The target is a flavin reductase family protein from Actinomycetes: MRRYPSGVTIVTMYSETGPVGFTASSFASISLDPPLVSFNIAHTSSSIRALHAADSLVIHFLGEHQQHLAQRFARAAHERFSDRSLWTRLDSGEPVLHGTPMWLRVIVDRLIPIGDHTLVIGLVTRVHTQAADEPAIAPLLYHDGRYHRPTPLED

The starting design is an 89-residue minibinder: HVQYELISPEEYQRIQRRAFREAVRIVRRDRRRRGGDNYYDLEGDNEDDEDKLPKSLEFDVKQNKSLLKAALLLIAALSPAALYRPIPQ

Co-folded model of the target and the binder:
Amino acid sequence: MRRYPSGVTIVTMYSETGPVGFTASSFASISLDPPLVSFNIAHTSSSIRALHAADSLVIHFLGEHQQHLAQRFARAAHERFSDRSLWTRLDSGEPVLHGTPMWLRVIVDRLIPIGDHTLVIGLVTRVHTQAADEPAIAPLLYHDGRYHRPTPLED
Amino acid sequence: HVQYELISPEEYQRIQRRAFREAVRIVRRDRRRRGGDNYYDLEGDNEDDEDKLPKSLEFDVKQNKSLLKAALLLIAALSPAALYRPIPQ
Repeated sequence: MRRYPSGVTIVTMYSETGPVGFTASSFASISLDPPLVSFNIAHTSSSIRALHAADSLVIHFLGEHQQHLAQRFARAAHERFSDRSLWTRLDSGEPVLHGTPMWLRVIVDRLIPIGDHTLVIGLVTRVHTQAADEPAIAPLLYHDGRYHRPTPLED
Repeated sequence: HVQYELISPEEYQRIQRRAFREAVRIVRRDRRRRGGDNYYDLEGDNEDDEDKLPKSLEFDVKQNKSLLKAALLLIAALSPAALYRPIPQ
């Protein structure tokens, strides 16, 4: 059991049938050199086939005000990309969601089946981040089935 | 054994700004040295004023040690672990 909340991410990739993506709260940085990151995907996920076929993907870090985006990519798959104002494609093909504090483009390094999930290992090849000259955006957190933001002492 | 607490909003703002500024410095230096042989996108960058930061920073890592450092600084600053500090026992 983790001692503190997990950061919320959205993983996206492009398949032969179109854009695919899902919300993940299992992101971890696991190696510095080479720069490897990981996340889990359930074998029952609607995205599992696209994930197995993808060579590369994008991992988006969500800010504290983006709970609705996290919920969108946790609901029925057919609604995830229906709003074209939310996303665009990289020249390399992957869908990228607008407005997130940071995203990483990764190449799939390894897929490791573990029980009813697969652990995905990715090599970071591109970083995109927004400037911190606006008020800093704290990460959206997930703990015990609930989304949280770091809360100020007073509203 | 160690308990953690959430840092203040002002503190994580400082952490994120510091990481972004340092990553920009690294990417600018690498771009100068390599003459654009790698992918860089620094939206709104002002080459005449290095104290002015771009609106966004995007770059390919390509296992270059300096760009790797920039990537790791940004990932660490946005990691949930960066939001916590140990509580003294």

The site centres on the target strand running through T125, V127 and T129, which pairs with the binder's third strand. The binder's first helix lies against the target loop from A131 to P139, and its second helix covers hydrophobic target residues including L32, M102 and L104. Every structure and outcome here comes from computation rather than measurement. Each variant carries a mutation in the parent sequence, the best binder design so far.

What happens when F20Y adds a hydroxyl to a ring in the first helix? The variant ranks far worse than the parent sequence. F20 rests against target T129, Q130 and A131, whereas the tyrosine variant cannot be placed reliably. The hydroxyl may lack room or a hydrogen-bonding partner.

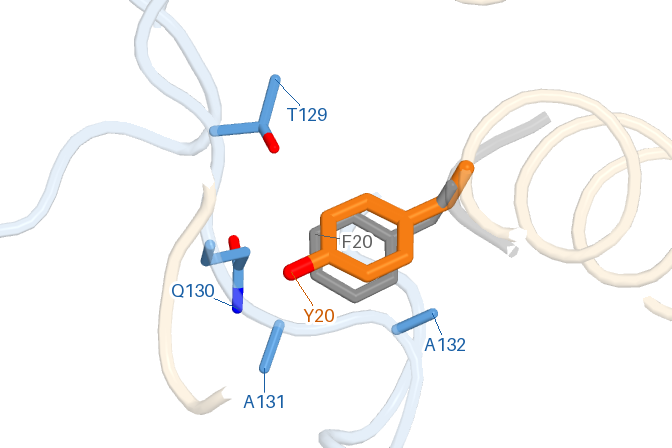
F20Y beside target T129 to A132, with the old side chain gray, the new one orange and target residues blue. These views use one predicted model apiece and draw its polar contacts as dashes; the text goes by what most predictions agree on, which may be fewer bonds.

How does E58H, in the third strand, fare? It scores below the parent sequence. Like glutamate, histidine touches target W103, R126 and H128 and hydrogen bonds to H128, but the salt bridge to R126 disappears. Binder L74 gains contact with target M102. The cost could lie in the lost charge or in the fit of the ring.

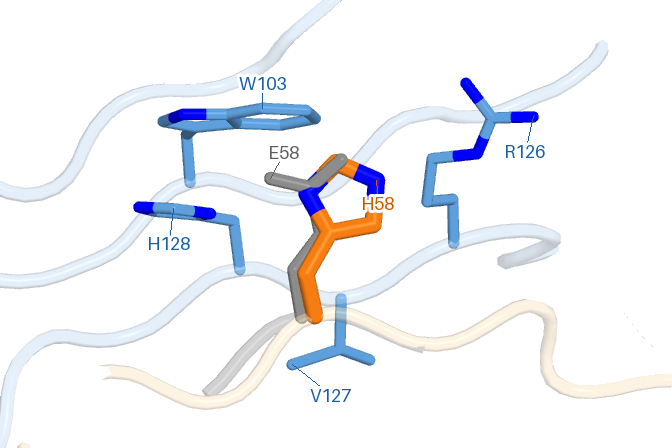
E58H with target W103, R126, V127 and H128.

Does P54M suit the loop before that strand? By the model, this variant is far less likely to bind. P54 only grazes target A131, yet with methionine no dependable binding arrangement emerges. Proline restricts the backbone, so it may help position the strand that follows.

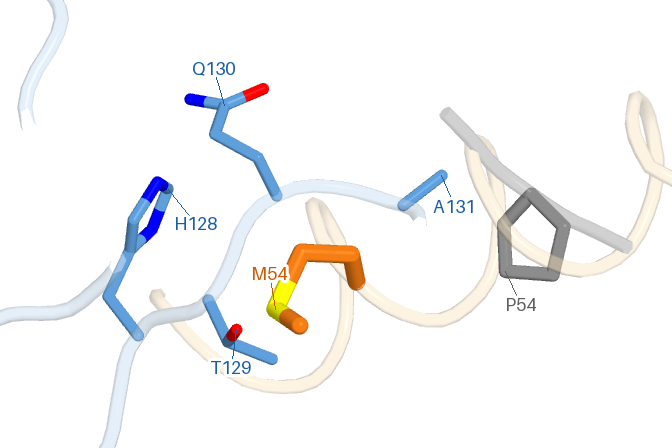
P54M, laid onto the parent's pose, near target H128 to A131.

What about a smaller ring in the first helix, with F20H? The variant underperforms badly in silico. Phenylalanine's packing on target T129 to A131 again gives way to an uncertain placement. Both replacements are more polar, which suggests that this spot prefers a nonpolar ring.

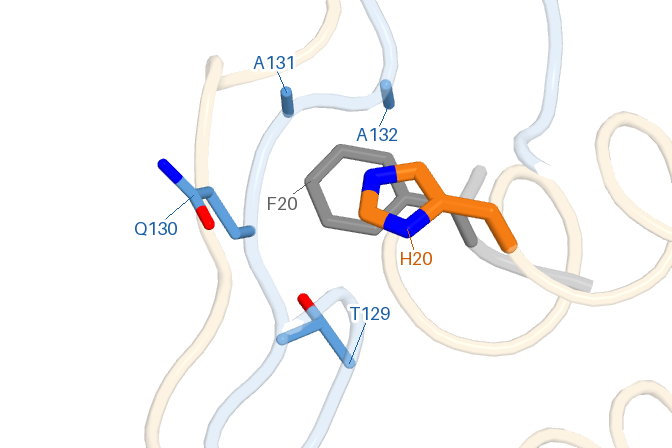
F20H alongside target T129 to A132.

Where does L74Y, in the second helix, leave the design? It scores far below the parent sequence. Tyrosine keeps leucine's contact with target T129 and also reaches M102, but binder Y39 and P80 lose touch with target R126 and G7, respectively. The larger ring may shift how the binder sits.

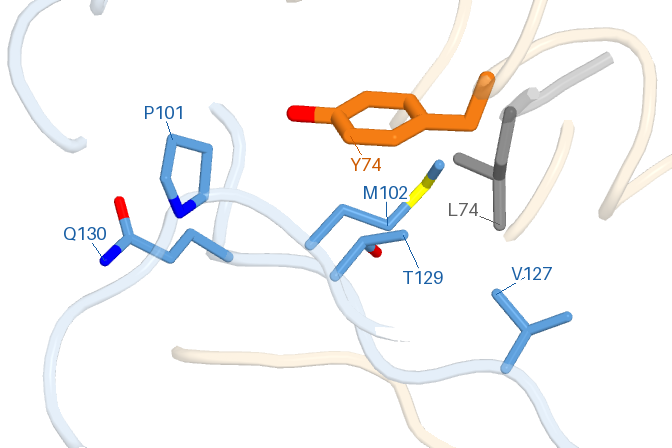
L74Y among target P101, M102, V127, T129 and Q130.

What does K55F do at the start of the third strand? The variant ranks worse. Either residue forms a backbone hydrogen bond with target A131, though binder Y39 loses its contact with target R126. Phenylalanine finds no new packing, so it may simply put a hydrophobic ring where a charge is more comfortable.

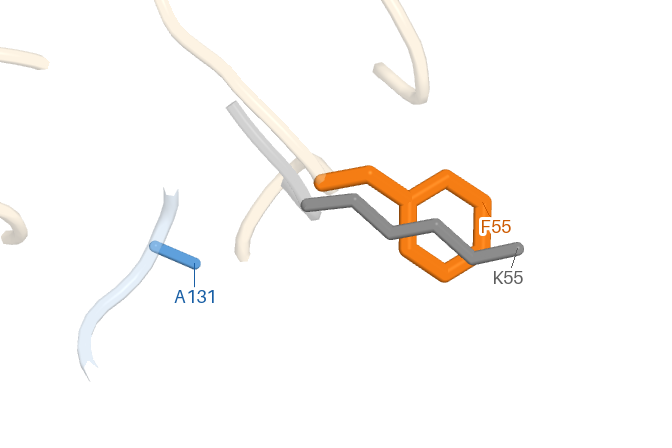
K55F next to target A131.

And L78M, in the second helix? This variant outperforms the parent sequence in silico, and the mutation is carried forward. Leucine packs against target M102, while methionine also reaches F61, P101 and P139. Its longer, flexible chain plausibly fills this hydrophobic patch better. Elsewhere, binder Q3 gains a hydrogen bond to target D155, and binder Y84 gains one to the backbone of target T151, along with packing against L153.

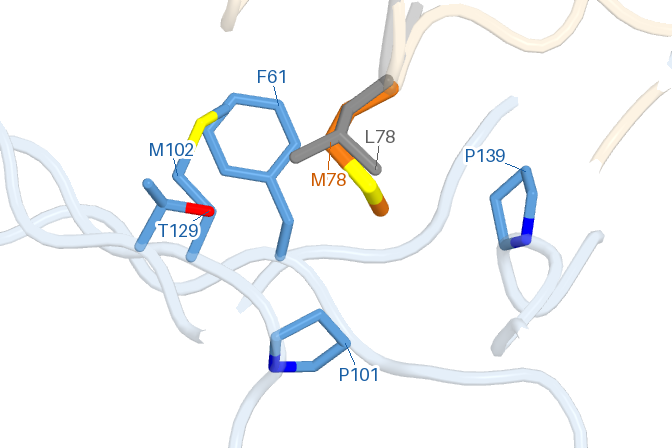
L78M amid target F61, P101, M102, T129 and P139.

How does the same helix respond to I75W? The variant is far less likely to bind, by the model. Isoleucine touches target F27 and L104. Tryptophan keeps L104 and trades F27 for M102 and V124, while the bond from binder Q3 to target D155 is lost. The rigid indole is probably too bulky to settle here.

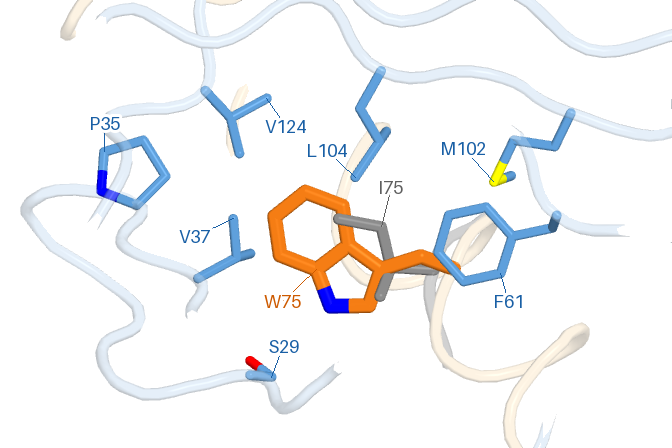
I75W with surrounding target residues, including F61, M102, L104 and V124.

What follows from Y84I, in the fourth strand? It underperforms the parent sequence in silico. Tyrosine hydrogen bonds to the backbone of target T151 and leans on L153, but isoleucine makes no lasting contact, presumably because it is shorter and has no polar group on its side chain. Binder Q3 also lets go of target D155.

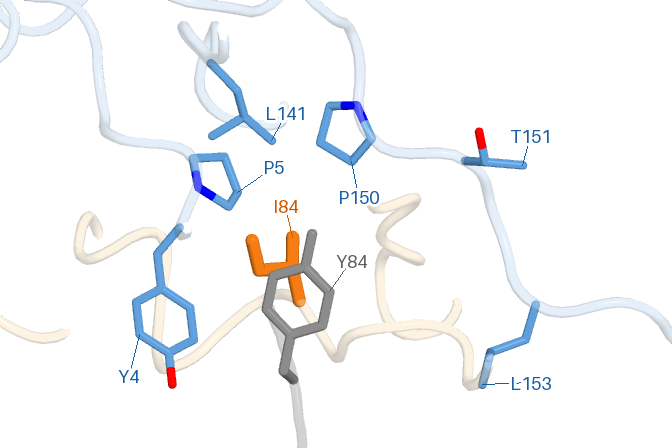
Y84I near target Y4, P150, T151 and L153.

Does it matter if L72Q makes a second-helix position polar? The variant ranks about level with the parent sequence and is not kept. Glutamine touches target L32 as leucine does, although the bond from binder Q3 to target D155 drops out. Glutamine's methylene groups may supply enough packing.

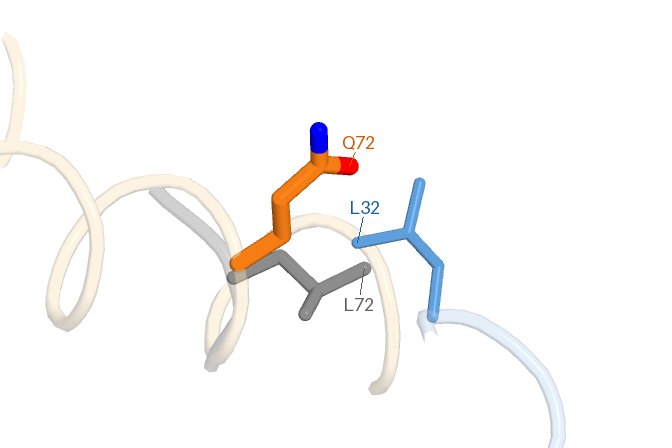
L72Q beside target L32.

What does methionine do in the first strand, as L6M? It scores about the same, so L6 stays. Both side chains lie against target P150, T151 and P152. Binder K65 loses a salt bridge to target D33, and binder Y84 loses its contacts with target T151 and L153. The contacts do not explain why these losses cost so little.

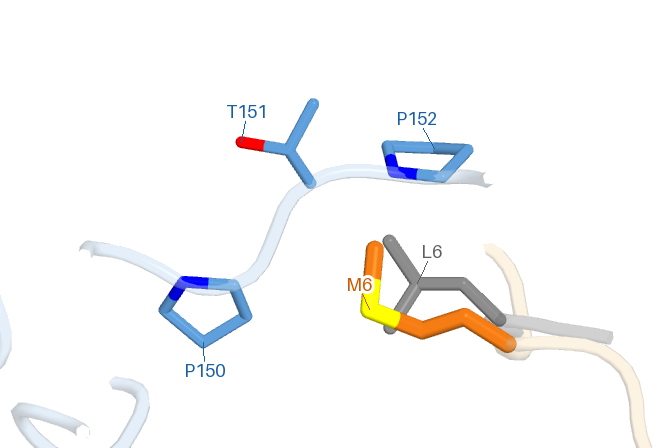
L6M with target P150, T151 and P152.

What if E58Q removes a charge from the third strand but keeps the shape? The ranking is essentially unchanged, and the parent sequence stands. Glutamine preserves the packing on target W103, R126 and H128 and the hydrogen bond to H128, without the R126 salt bridge. Binder Q16, K65 and I75 also lose contacts with target I137, D33 and F27, respectively. The charge thus seems dispensable, pointing to shape or bonding geometry as histidine's earlier problem.

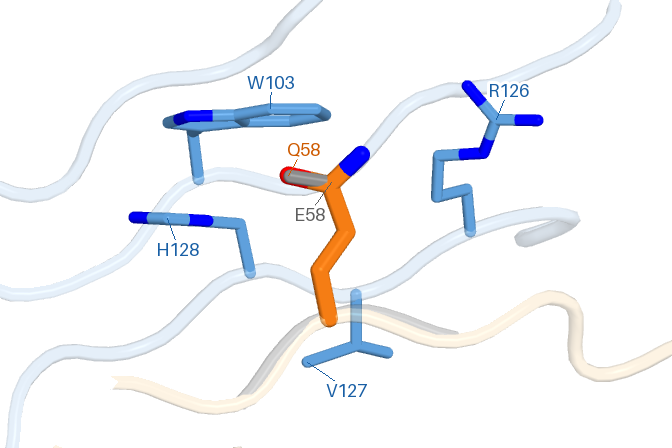
E58Q beside target W103, R126, V127 and H128.

How does Q16R, in the first helix, compare? By the model it is more likely to bind, and it joins L78M in the parent sequence. Both glutamine and arginine hydrogen bond to the backbone of target I137, so no new contact accounts for the gain. Arginine's long, charged side chain may be a better donor to that carbonyl.

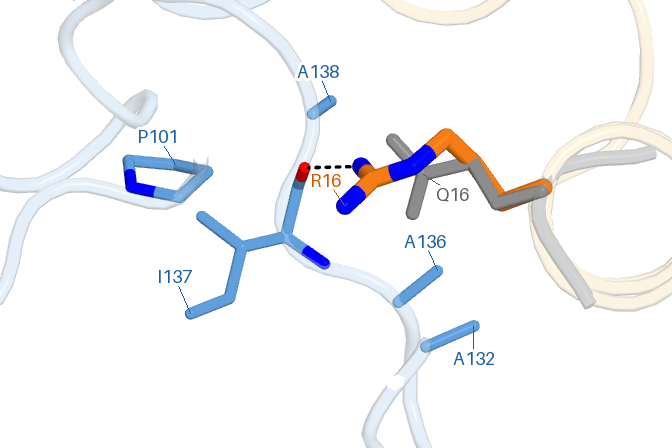
Q16R near target P101, A132, A136, I137 and A138.

And one residue along, what does R17Y bring? The variant performs much like the parent sequence in silico and is set aside. Arginine's salt bridge to target E134 gives way to a glancing touch on A132, and binder Y39 comes off target R126. That bridge seems to contribute little, as is common for ion pairs exposed to water.

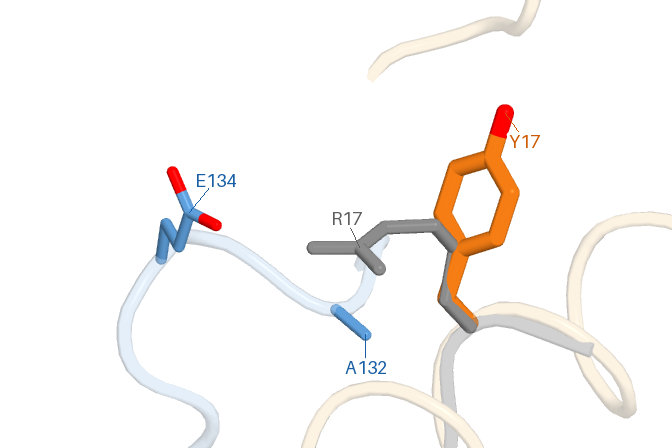
R17Y with target A132 and E134.

Does Y39H change things in the second strand? It scores on a par with the parent sequence, which is retained. Histidine rests on target R126 just as tyrosine does, suggesting that either ring serves.

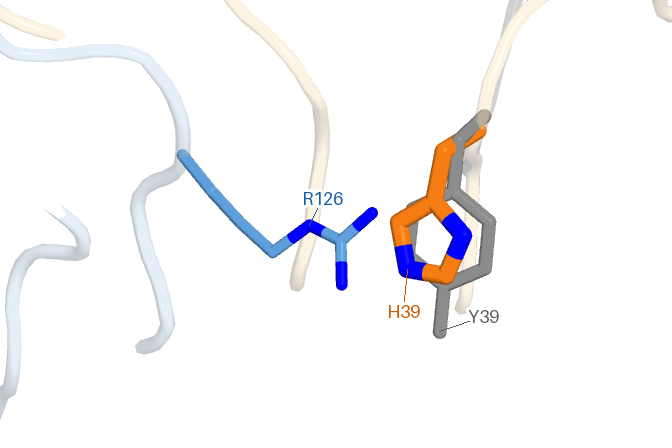
Y39H next to target R126.

What comes of L57Y, in the third strand? The variant ranks far worse. The backbone hydrogen bond to target T129 survives, and binder Y39 loses target R126, but R17Y tolerates that same loss. The contacts leave the drop unexplained, though tyrosine might crowd the binder's own fold.

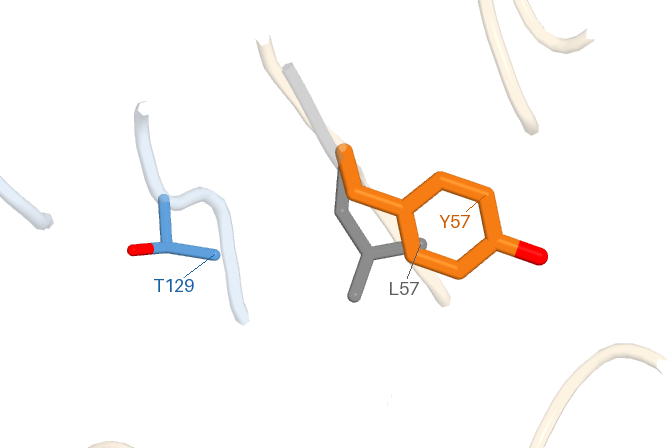
L57Y beside target T129.

The best design overall carries L78M and Q16R and ranks far better than the start: HVQYELISPEEYQRIRRRAFREAVRIVRRDRRRRGGDNYYDLEGDNEDDEDKLPKSLEFDVKQNKSLLKAALLLIAAMSPAALYRPIPQ

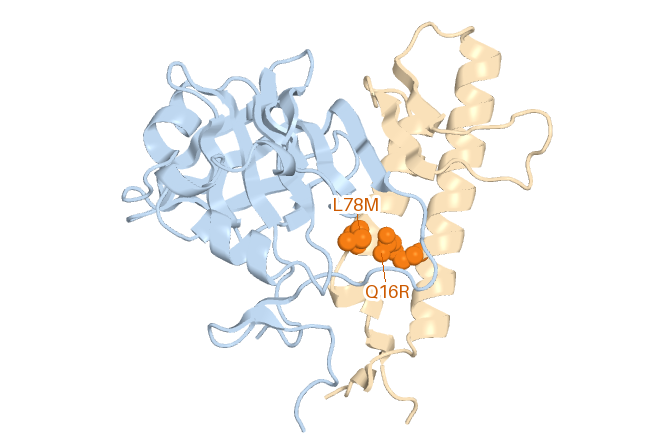
The final complex, with the target pale blue, the binder pale orange and binder R16 and M78 as orange spheres.

What, then, does this target want? The predictions favor a binder whose residues 55, 57, 59 and 61 pair through the backbone with target A131, T129, V127 and T125. Around that strand, they favor phenylalanine at binder position 20, compact aliphatic side chains at 74 and 75, and a flexible methionine at 78 reaching the target patch around M102. Arginine at binder position 16 and tyrosine at 84 are the preferred partners for the target backbone at I137 and T151.

Binder positions 6, 17, 39 and 72 tolerate the replacements tried, and 58 accepts glutamine more readily than histidine. The predictions argue against polar rings at 20, bulky aromatics at 55, 57, 74 and 75, isoleucine at 84, and exchanging binder P54 for methionine, even though that proline scarcely meets the target.